# Reading a minibinder interface on a DUF1569 protein, one mutation at a time

The target was a DUF1569 domain-containing protein from Planctomycetaceae: MSAQTAARRSLSYASLQEIVDDATRLTASDAPTTGGWSKGQIFEHLARLMDRSLDGFDFKIAWPIRMIGIYYFKHRIFKHGMSPGFQLKGATKEALAPNPLEDQSGLEHLKKSIQRLETESQRYPSPVFGELTRDEWDLLHRRHAELHMSFIAEPETP

The starting design was a minibinder of 67 residues: GFDFSKVSLKEQQNFVDAFEAHRQKIIDSFFDFFKLFGFAKRSEYEGFKQYILRLVEYMKQYLKDNQ

Predicted complex (target, then binder):
Amino acid sequence: MSAQTAARRSLSYASLQEIVDDATRLTASDAPTTGGWSKGQIFEHLARLMDRSLDGFDFKIAWPIRMIGIYYFKHRIFKHGMSPGFQLKGATKEALAPNPLEDQSGLEHLKKSIQRLETESQRYPSPVFGELTRDEWDLLHRRHAELHMSFIAEPETP
Amino acid sequence: GFDFSKVSLKEQQNFVDAFEAHRQKIIDSFFDFFKLFGFAKRSEYEGFKQYILRLVEYMKQYLKDNQ
């Protein structure tokens, strides 16, 4: 018998609303997290990136990195999703790392950001992937949510 | 895609020169950047390395053809 940490959930959101529905259910059921962020912090992190895609980014990424992001990683992320183990640093940490906050506060921010994504048409370029269409941004937000929401476990029930 | 018209031939040559001087360090730094953001995992390193090597060879030929 091998020692195992709790397996991360395997998620595939078909719409932005499914993210809200999952987040609402997990908050109401007091589901635990398996990573270093609380549920509220996960929601806040997702919402901050959503807000940046609507309002623009305060930082830039060097052109050779952007080139590789666009030509090598963009398709792979859209098709296969994101990998765990990342850490935010520097300007990205300042913009996107969540403050400590109550789960309900993060949930309300996530709901507001998704409402904006559904009603506003303009998107700003990704710092890593450059110009993205609205559909591409929405897909990226779903892939991003699939990664971070996977660290919220289902509550155990006998 | 990436808009190469916003990167001059001189800037492209400068990158190629830096890459040739510090190949392994630059490859590792770029891979680590993408790993930090959840875009890559360690099992993808060799494919990434081969892609970067081919991209830089393409850029070198492009720069020669536009001298």

The site centered on a helical, largely hydrophobic stretch of the target running from Trp63 to Ile77. Beside it lay a loop from Met82 to Lys89, the helical Thr92, and another loop carrying Val128 and Phe129. The binder met this surface with three helices, its N-terminal loop, and the loop joining helices 2 and 3.

All structures and outcomes here came from a computational model, and none was confirmed by experiment. Each step made one mutation in the reference, meaning the best design up to that point, and was compared with it.

## Helix 1 and helix 3

The first step changed the binder's phenylalanine 15 to methionine. From helix 1, the phenylalanine had rested against Trp63 and Pro64 of the target. The variant was predicted to bind far worse, and the starting design remained the reference. The model could not place the mutant with confidence, so there were no new contacts to read. A flat ring stacks well against tryptophan and proline, and flexible methionine may have been a poor substitute.

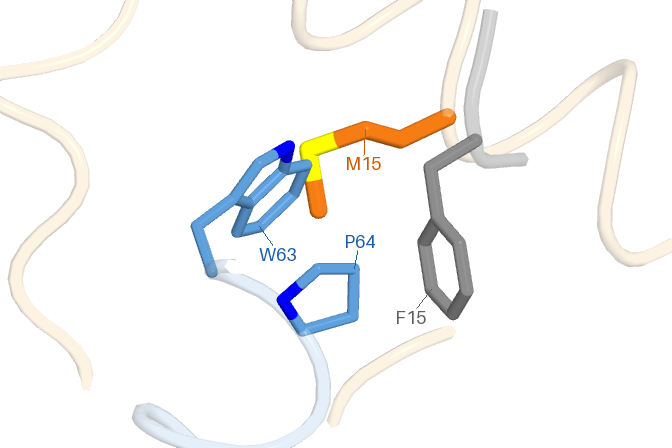
Phenylalanine 15 to methionine, laid onto the earlier design's pose, with the old side chain in gray, the new one in orange, and target Trp63 and Pro64 in blue. In every panel, a dashed line is a polar contact in that particular model; the description keeps to bonds found in a majority of the models.

On helix 3, the next mutation took tyrosine 51 to phenylalanine, removing the hydroxyl from a ring that lay against the target's Tyr71 and Tyr72. This design was predicted to bind far better and became the reference. Phe51 kept both neighbors and also reached target Ile68, while binder Leu36 gained a contact with target Gln87. A hydroxyl is costly to bury without a partner, so losing it probably let the ring settle further into the hydrophobic surface.

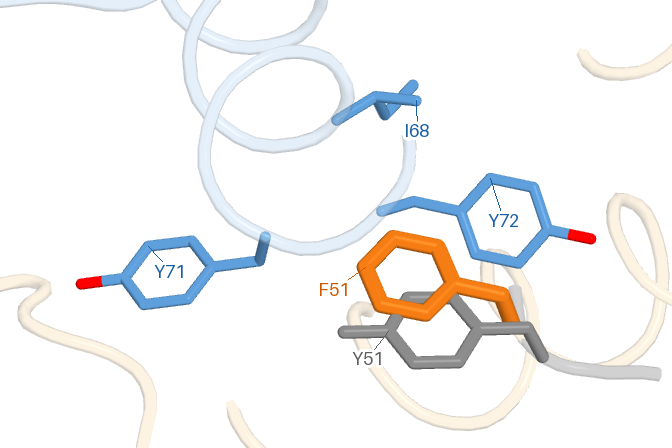
Tyrosine 51 to phenylalanine, with target Ile68, Tyr71 and Tyr72.

## The loop between helices 2 and 3

Mutating lysine 41 to serine shortened a binder residue that had only grazed the target's Ser83. By the model, the result was less likely to bind, and it was set aside. Serine grazed Ser83 too, and the differences appeared elsewhere. Binder Leu36 gave up its backbone hydrogen bond and packing with target Gln87 for contacts with Thr92 and Leu96, and binder Phe37 left Thr92. The lysine may have influenced how the end of helix 2 sat, but its own contacts did not explain the result.

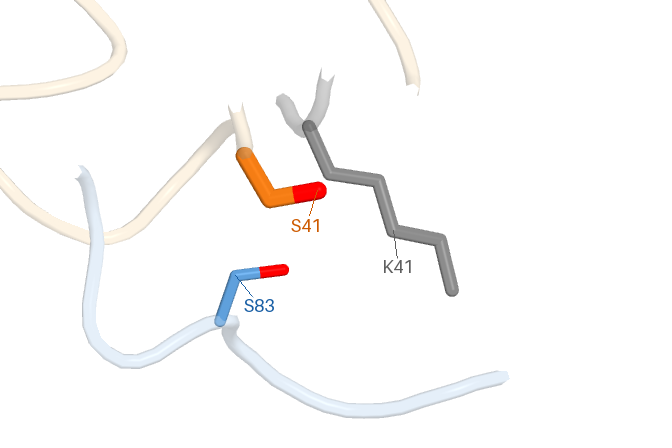
Lysine 41 to serine, beside target Ser83.

In the same loop, glycine 38 to serine added a side chain where the binder's backbone was hydrogen-bonded to that of target Ser83. The mutation was predicted to be neutral and was not kept. That bond survived, and binder Leu36 and Lys41 gained contacts with target Leu96 and Ser83, respectively. Leu36 again let go of target Gln87, as did binder Phe37 of target Thr92. Gains and losses may have balanced, which cautions against blaming those same losses alone for the previous result.

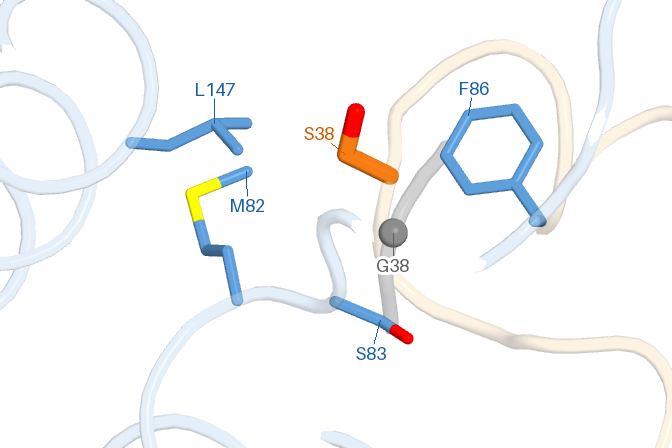
Glycine 38 to serine, with target Met82, Ser83, Phe86 and Leu147.

Next came phenylalanine 39 to valine. This binder ring had spanned the target's Phe73, Ile77, Met82, Val128 and Phe129. The change was predicted to be deleterious, so phenylalanine stayed. Valine reached only Phe73 and Ile77, although binder Phe34 and Phe37 picked up target Val128. The pocket seemed to need a side chain large enough to bridge the target's helix and its neighboring loops.

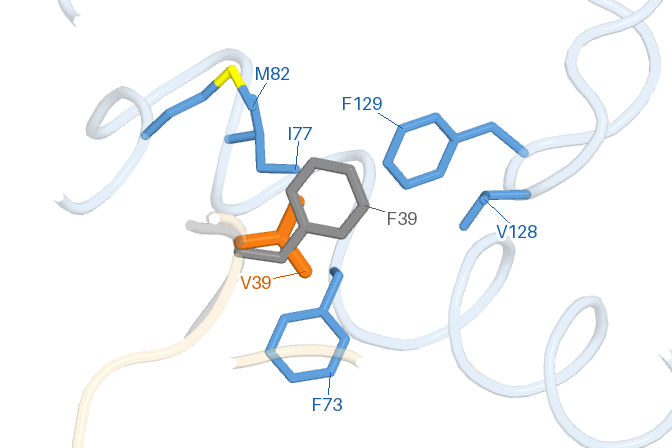
Phenylalanine 39 to valine, among target Phe73, Ile77, Met82, Val128 and Phe129.

## Along helix 2

The binder's Phe33 lay against Ile61 and Ile65 of the target, and the following step mutated this phenylalanine 33 to valine. Predicted binding was worse, leaving the reference unchanged. Valine held on to Ile65 but fell short of Ile61. Binder Leu36 also lost its links to target Gln87, while binder Phe37 gained target Val128. Shorter reach was a likely cause, and valine's modest tendency to form helices may have contributed.

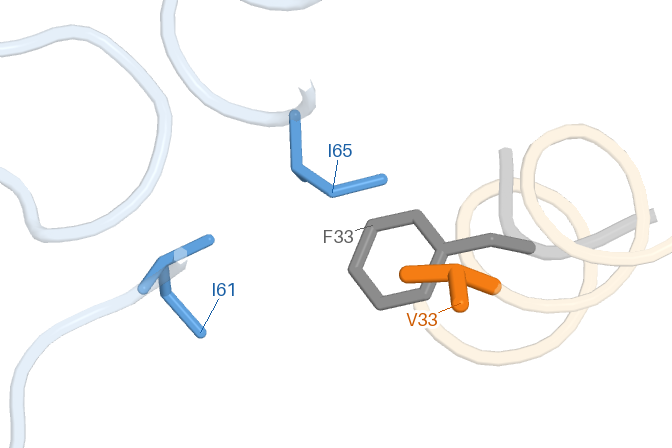
Phenylalanine 33 to valine, with target Ile61 and Ile65.

One position along, phenylalanine 34 to arginine replaced a ring that had covered the target's Ile65, Ile68, Gly69 and Phe73. The model rated this variant less likely to bind, and it was dropped. Arginine retained only Phe73. Binder Phe33 and Leu36 came away from target Ile61 and Gln87, respectively, although binder Phe37 gained target Val128. A glycine leaves a hollow on a helix surface, and a charged, flexible side chain probably filled this greasy one poorly.

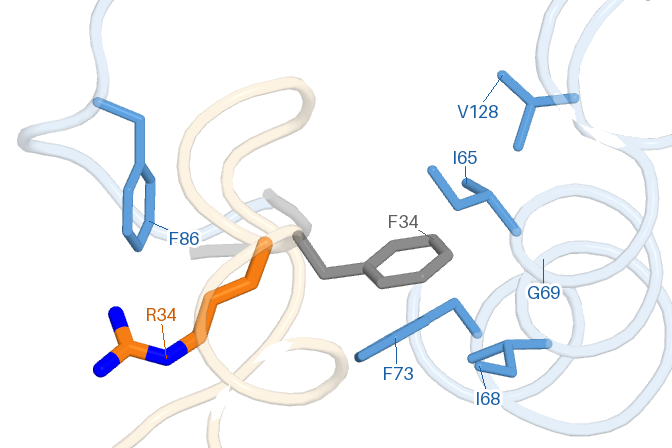
Phenylalanine 34 to arginine, with target Ile65, Ile68, Gly69, Phe73, Phe86 and Val128.

Near the end of the helix, a step changed leucine 36 to serine. The leucine had leaned on the target's Gln87 and Lys89 while its backbone bonded to that of Gln87. The mutation was predicted to be beneficial, and it joined Phe51 in the reference. Ser36 preserved the hydrogen bond without the packing, and binder Lys41 settled against target Ser83. A small polar residue plausibly suited these polar neighbors better than a hydrophobic one, even though it touched less of them.

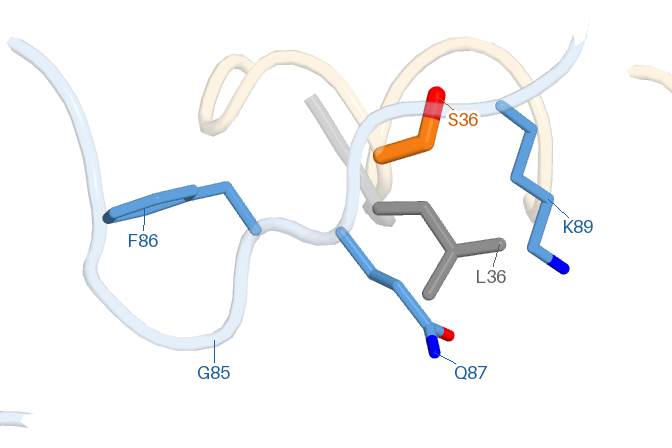
Leucine 36 to serine, near target Gly85, Phe86, Gln87 and Lys89.

The same position then went from serine 36 to methionine, replacing a residue whose contact was the backbone bond to target Gln87. This version was predicted to bind worse, and serine was retained. Methionine kept the bond and restored the packing against Gln87 and Lys89, while binder Leu55 gained target Met67. As with leucine, laying a hydrophobic chain over this polar edge appeared to be unhelpful.

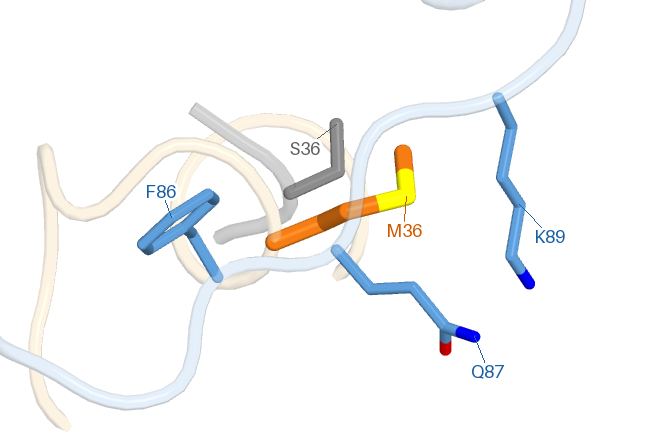
Serine 36 to methionine, with target Phe86, Gln87 and Lys89.

Lysine 35 to arginine exchanged one positive side chain for another at a binder position that just brushed the target's Gly85 and Phe86. The variant was about as likely to bind, by the model, and the reference stood. Arginine made the same glancing approach, which suggested that neither side chain contributed much to the interface.

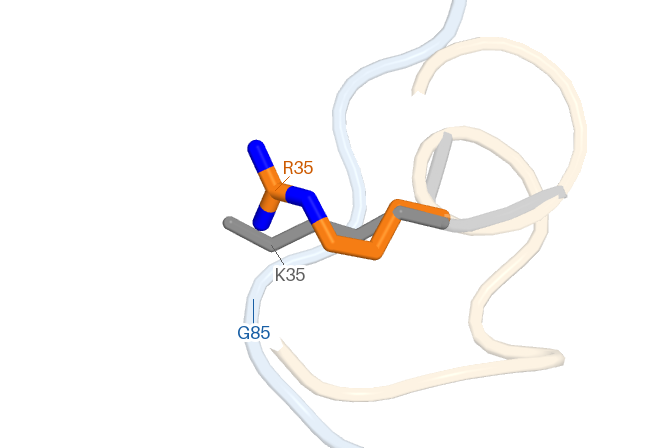
Lysine 35 to arginine, beside target Gly85.

## Helix 3 opposite the target's Tyr72 and Phe73

The binder's Phe48 nestled against target Tyr72 and Phe73, with a hydrogen bond from its backbone to Tyr72. Changing phenylalanine 48 to glutamate was predicted to be strongly deleterious, and the mutation was discarded. No reliable arrangement of the complex emerged. The likely problem was the removal of aromatic packing together with the arrival of a negative charge, which is expensive to shield from water.

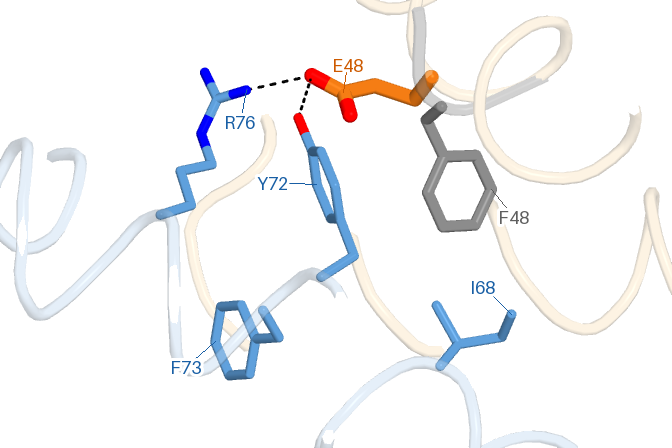
Phenylalanine 48 to glutamate, with target Ile68, Tyr72, Phe73 and Arg76.

## The C-terminal turn of helix 2

Phenylalanine 37 to leucine altered a binder residue that, in the current reference, touched the target's Leu88 and Thr92. The model made this design more likely to bind, so the reference now carried Leu37 along with Ser36 and Phe51. Leucine contacted Thr92 alone, and binder Lys41 lost its packing with target Ser83. These contacts did not explain the gain, though a smaller, helix-friendly side chain may have fitted more comfortably.

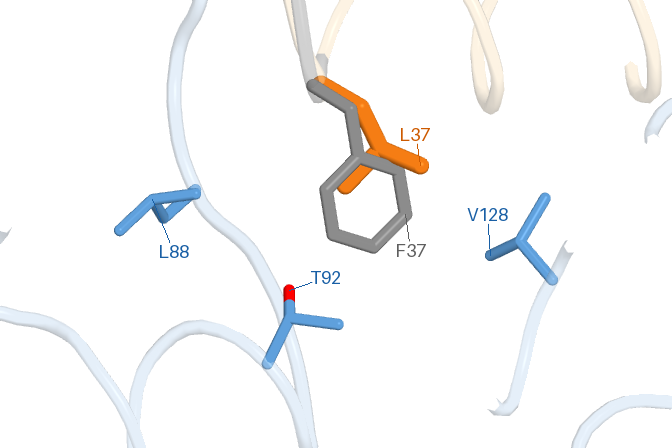
Phenylalanine 37 to leucine, with target Leu88, Thr92 and Val128.

On that background came serine 36 to tyrosine, at the position whose backbone paired with target Gln87. The variant was predicted to bind far worse and was not carried forward. The hydrogen bond disappeared, the tyrosine lay against target Thr92 and Leu96, and the binder shifted on the target. Binder Leu37 lost Thr92, while binder Phe2 gained target Met67. The bulky ring apparently could not be housed without disturbing the surrounding fit.

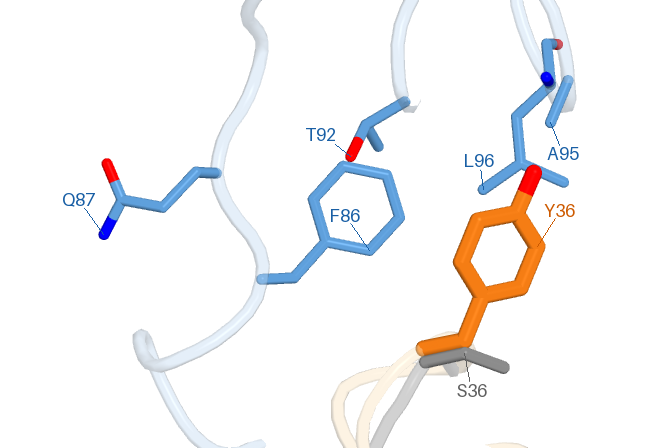
Serine 36 to tyrosine, with target Phe86, Gln87, Thr92, Ala95 and Leu96.

Another step changed phenylalanine 34 to valine, where the binder's ring still covered target Ile65, Ile68, Gly69 and Phe73. The prediction was for worse binding, and Phe34 remained. Valine touched only Phe73, and binder Leu37 slipped off target Thr92. Since arginine and valine both lost the same patch, this position seemed to require breadth as well as hydrophobicity.

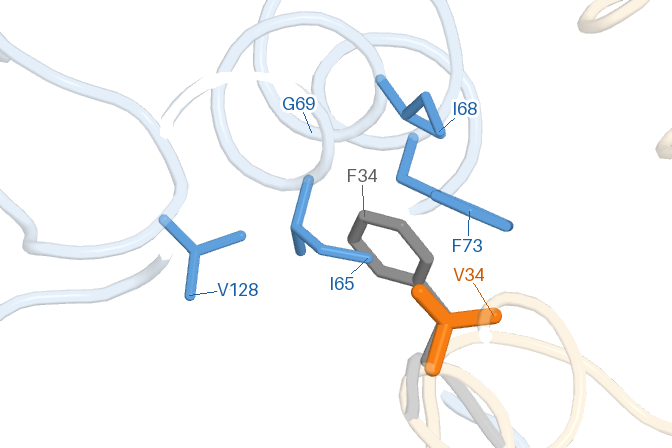
Phenylalanine 34 to valine, with target Ile65, Ile68, Gly69, Phe73 and Val128.

Serine 36 to aspartate put a negative charge on the binder residue bonded to the backbone of target Gln87. The effect was predicted to be neutral, so the reference kept serine. Aspartate maintained the bond, packed against Gln87 and formed a salt bridge with target Lys89, while binder Leu37 lost target Thr92. Exposed salt bridges often add little because water competes for both partners, and the lost contact may have offset any benefit.

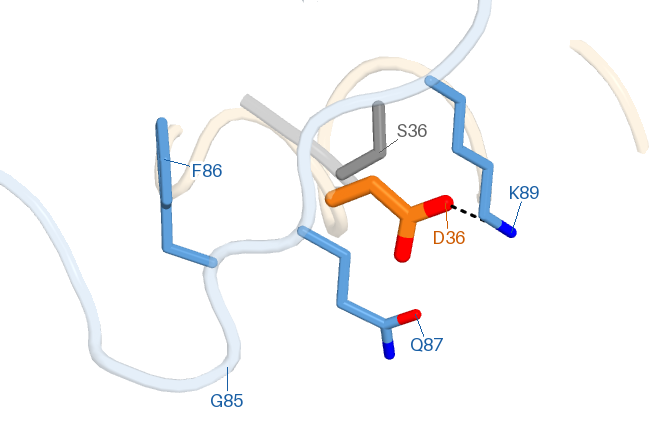
Serine 36 to aspartate, near target Gly85, Phe86, Gln87 and Lys89.

## The connecting loop and the N-terminus

In the loop after helix 2, alanine 40 to isoleucine enlarged a side chain that sat against target Phe73. The design was predicted to bind about as well as the reference and was not adopted. Isoleucine also touched Phe73, and binder Lys35 gained a hydrogen bond to the backbone of target Gly85. The extra carbons found no new partner, which may be why they made little difference.

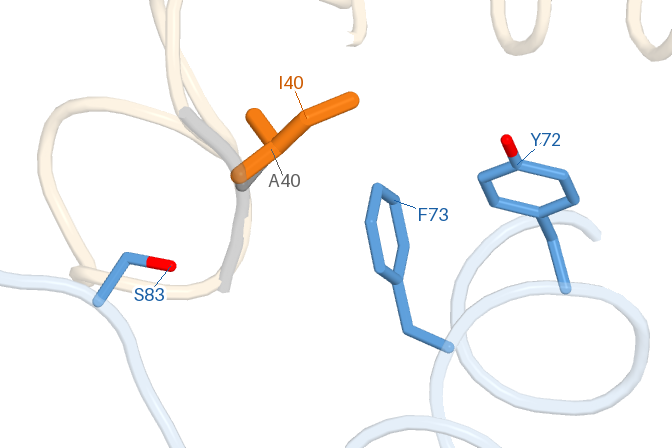
Alanine 40 to isoleucine, with target Tyr72, Phe73 and Ser83.

Near the binder's N-terminus, phenylalanine 4 to leucine replaced a ring resting on target Met67. By the model, binding was about equally likely, and the reference was unchanged. Leucine only skimmed target Trp63 and Met67, but binder Phe2 gained contacts with both and with Arg66. Binder Asp3 lost its backbone hydrogen bond to target Tyr71, and binder Phe33 lost target Ile61. The loop seemed adaptable enough for one ring to cover for another.

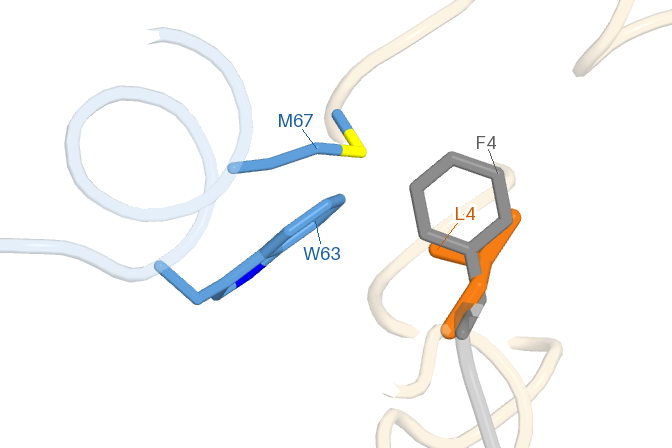
Phenylalanine 4 to leucine, with target Trp63 and Met67.

## The whole interface

The best design combined tyrosine 51 to phenylalanine, leucine 36 to serine and phenylalanine 37 to leucine. It was predicted to bind far better than the start, with a confidently modelled interface.

Its sequence was: GFDFSKVSLKEQQNFVDAFEAHRQKIIDSFFDFFKSLGFAKRSEYEGFKQFILRLVEYMKQYLKDNQ

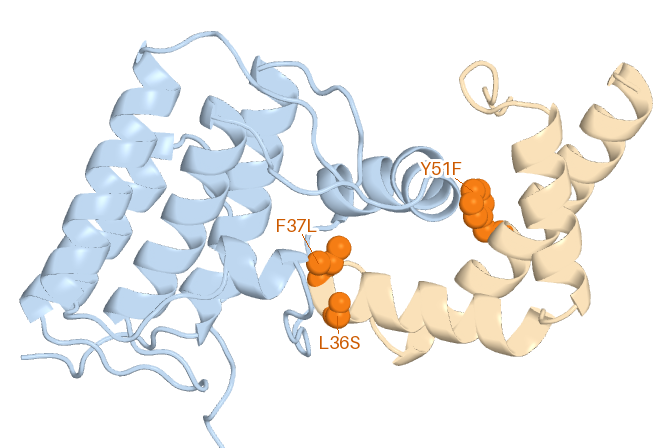
The final complex, with the target in pale blue, the binder in pale orange, and side chains that differ from the start as orange spheres.

For this target, the predictions favored broad aromatic side chains over the hydrophobic center. Binder Phe15 lay on target Trp63 and Pro64, Phe33 on Ile61 and Ile65, Phe34 over Gly69, Phe39 between Phe73 and Phe129, and Phe48 against Tyr72 and Phe73. The smaller, flexible or charged replacements tried at these positions all lowered predicted binding, most sharply at 15 and 48. At binder position 51, phenylalanine was strongly preferred to tyrosine.

At the edge, where the binder's backbone paired with target Ser83 and Gln87, the predictions favored less bulk: serine or aspartate at position 36, and leucine over phenylalanine at 37. Binder positions 4, 35, 38 and 40 tolerated the substitutions tried. By the model, a binder should keep its central rings, avoid putting charge in their place, and keep large hydrophobic or aromatic side chains out of position 36.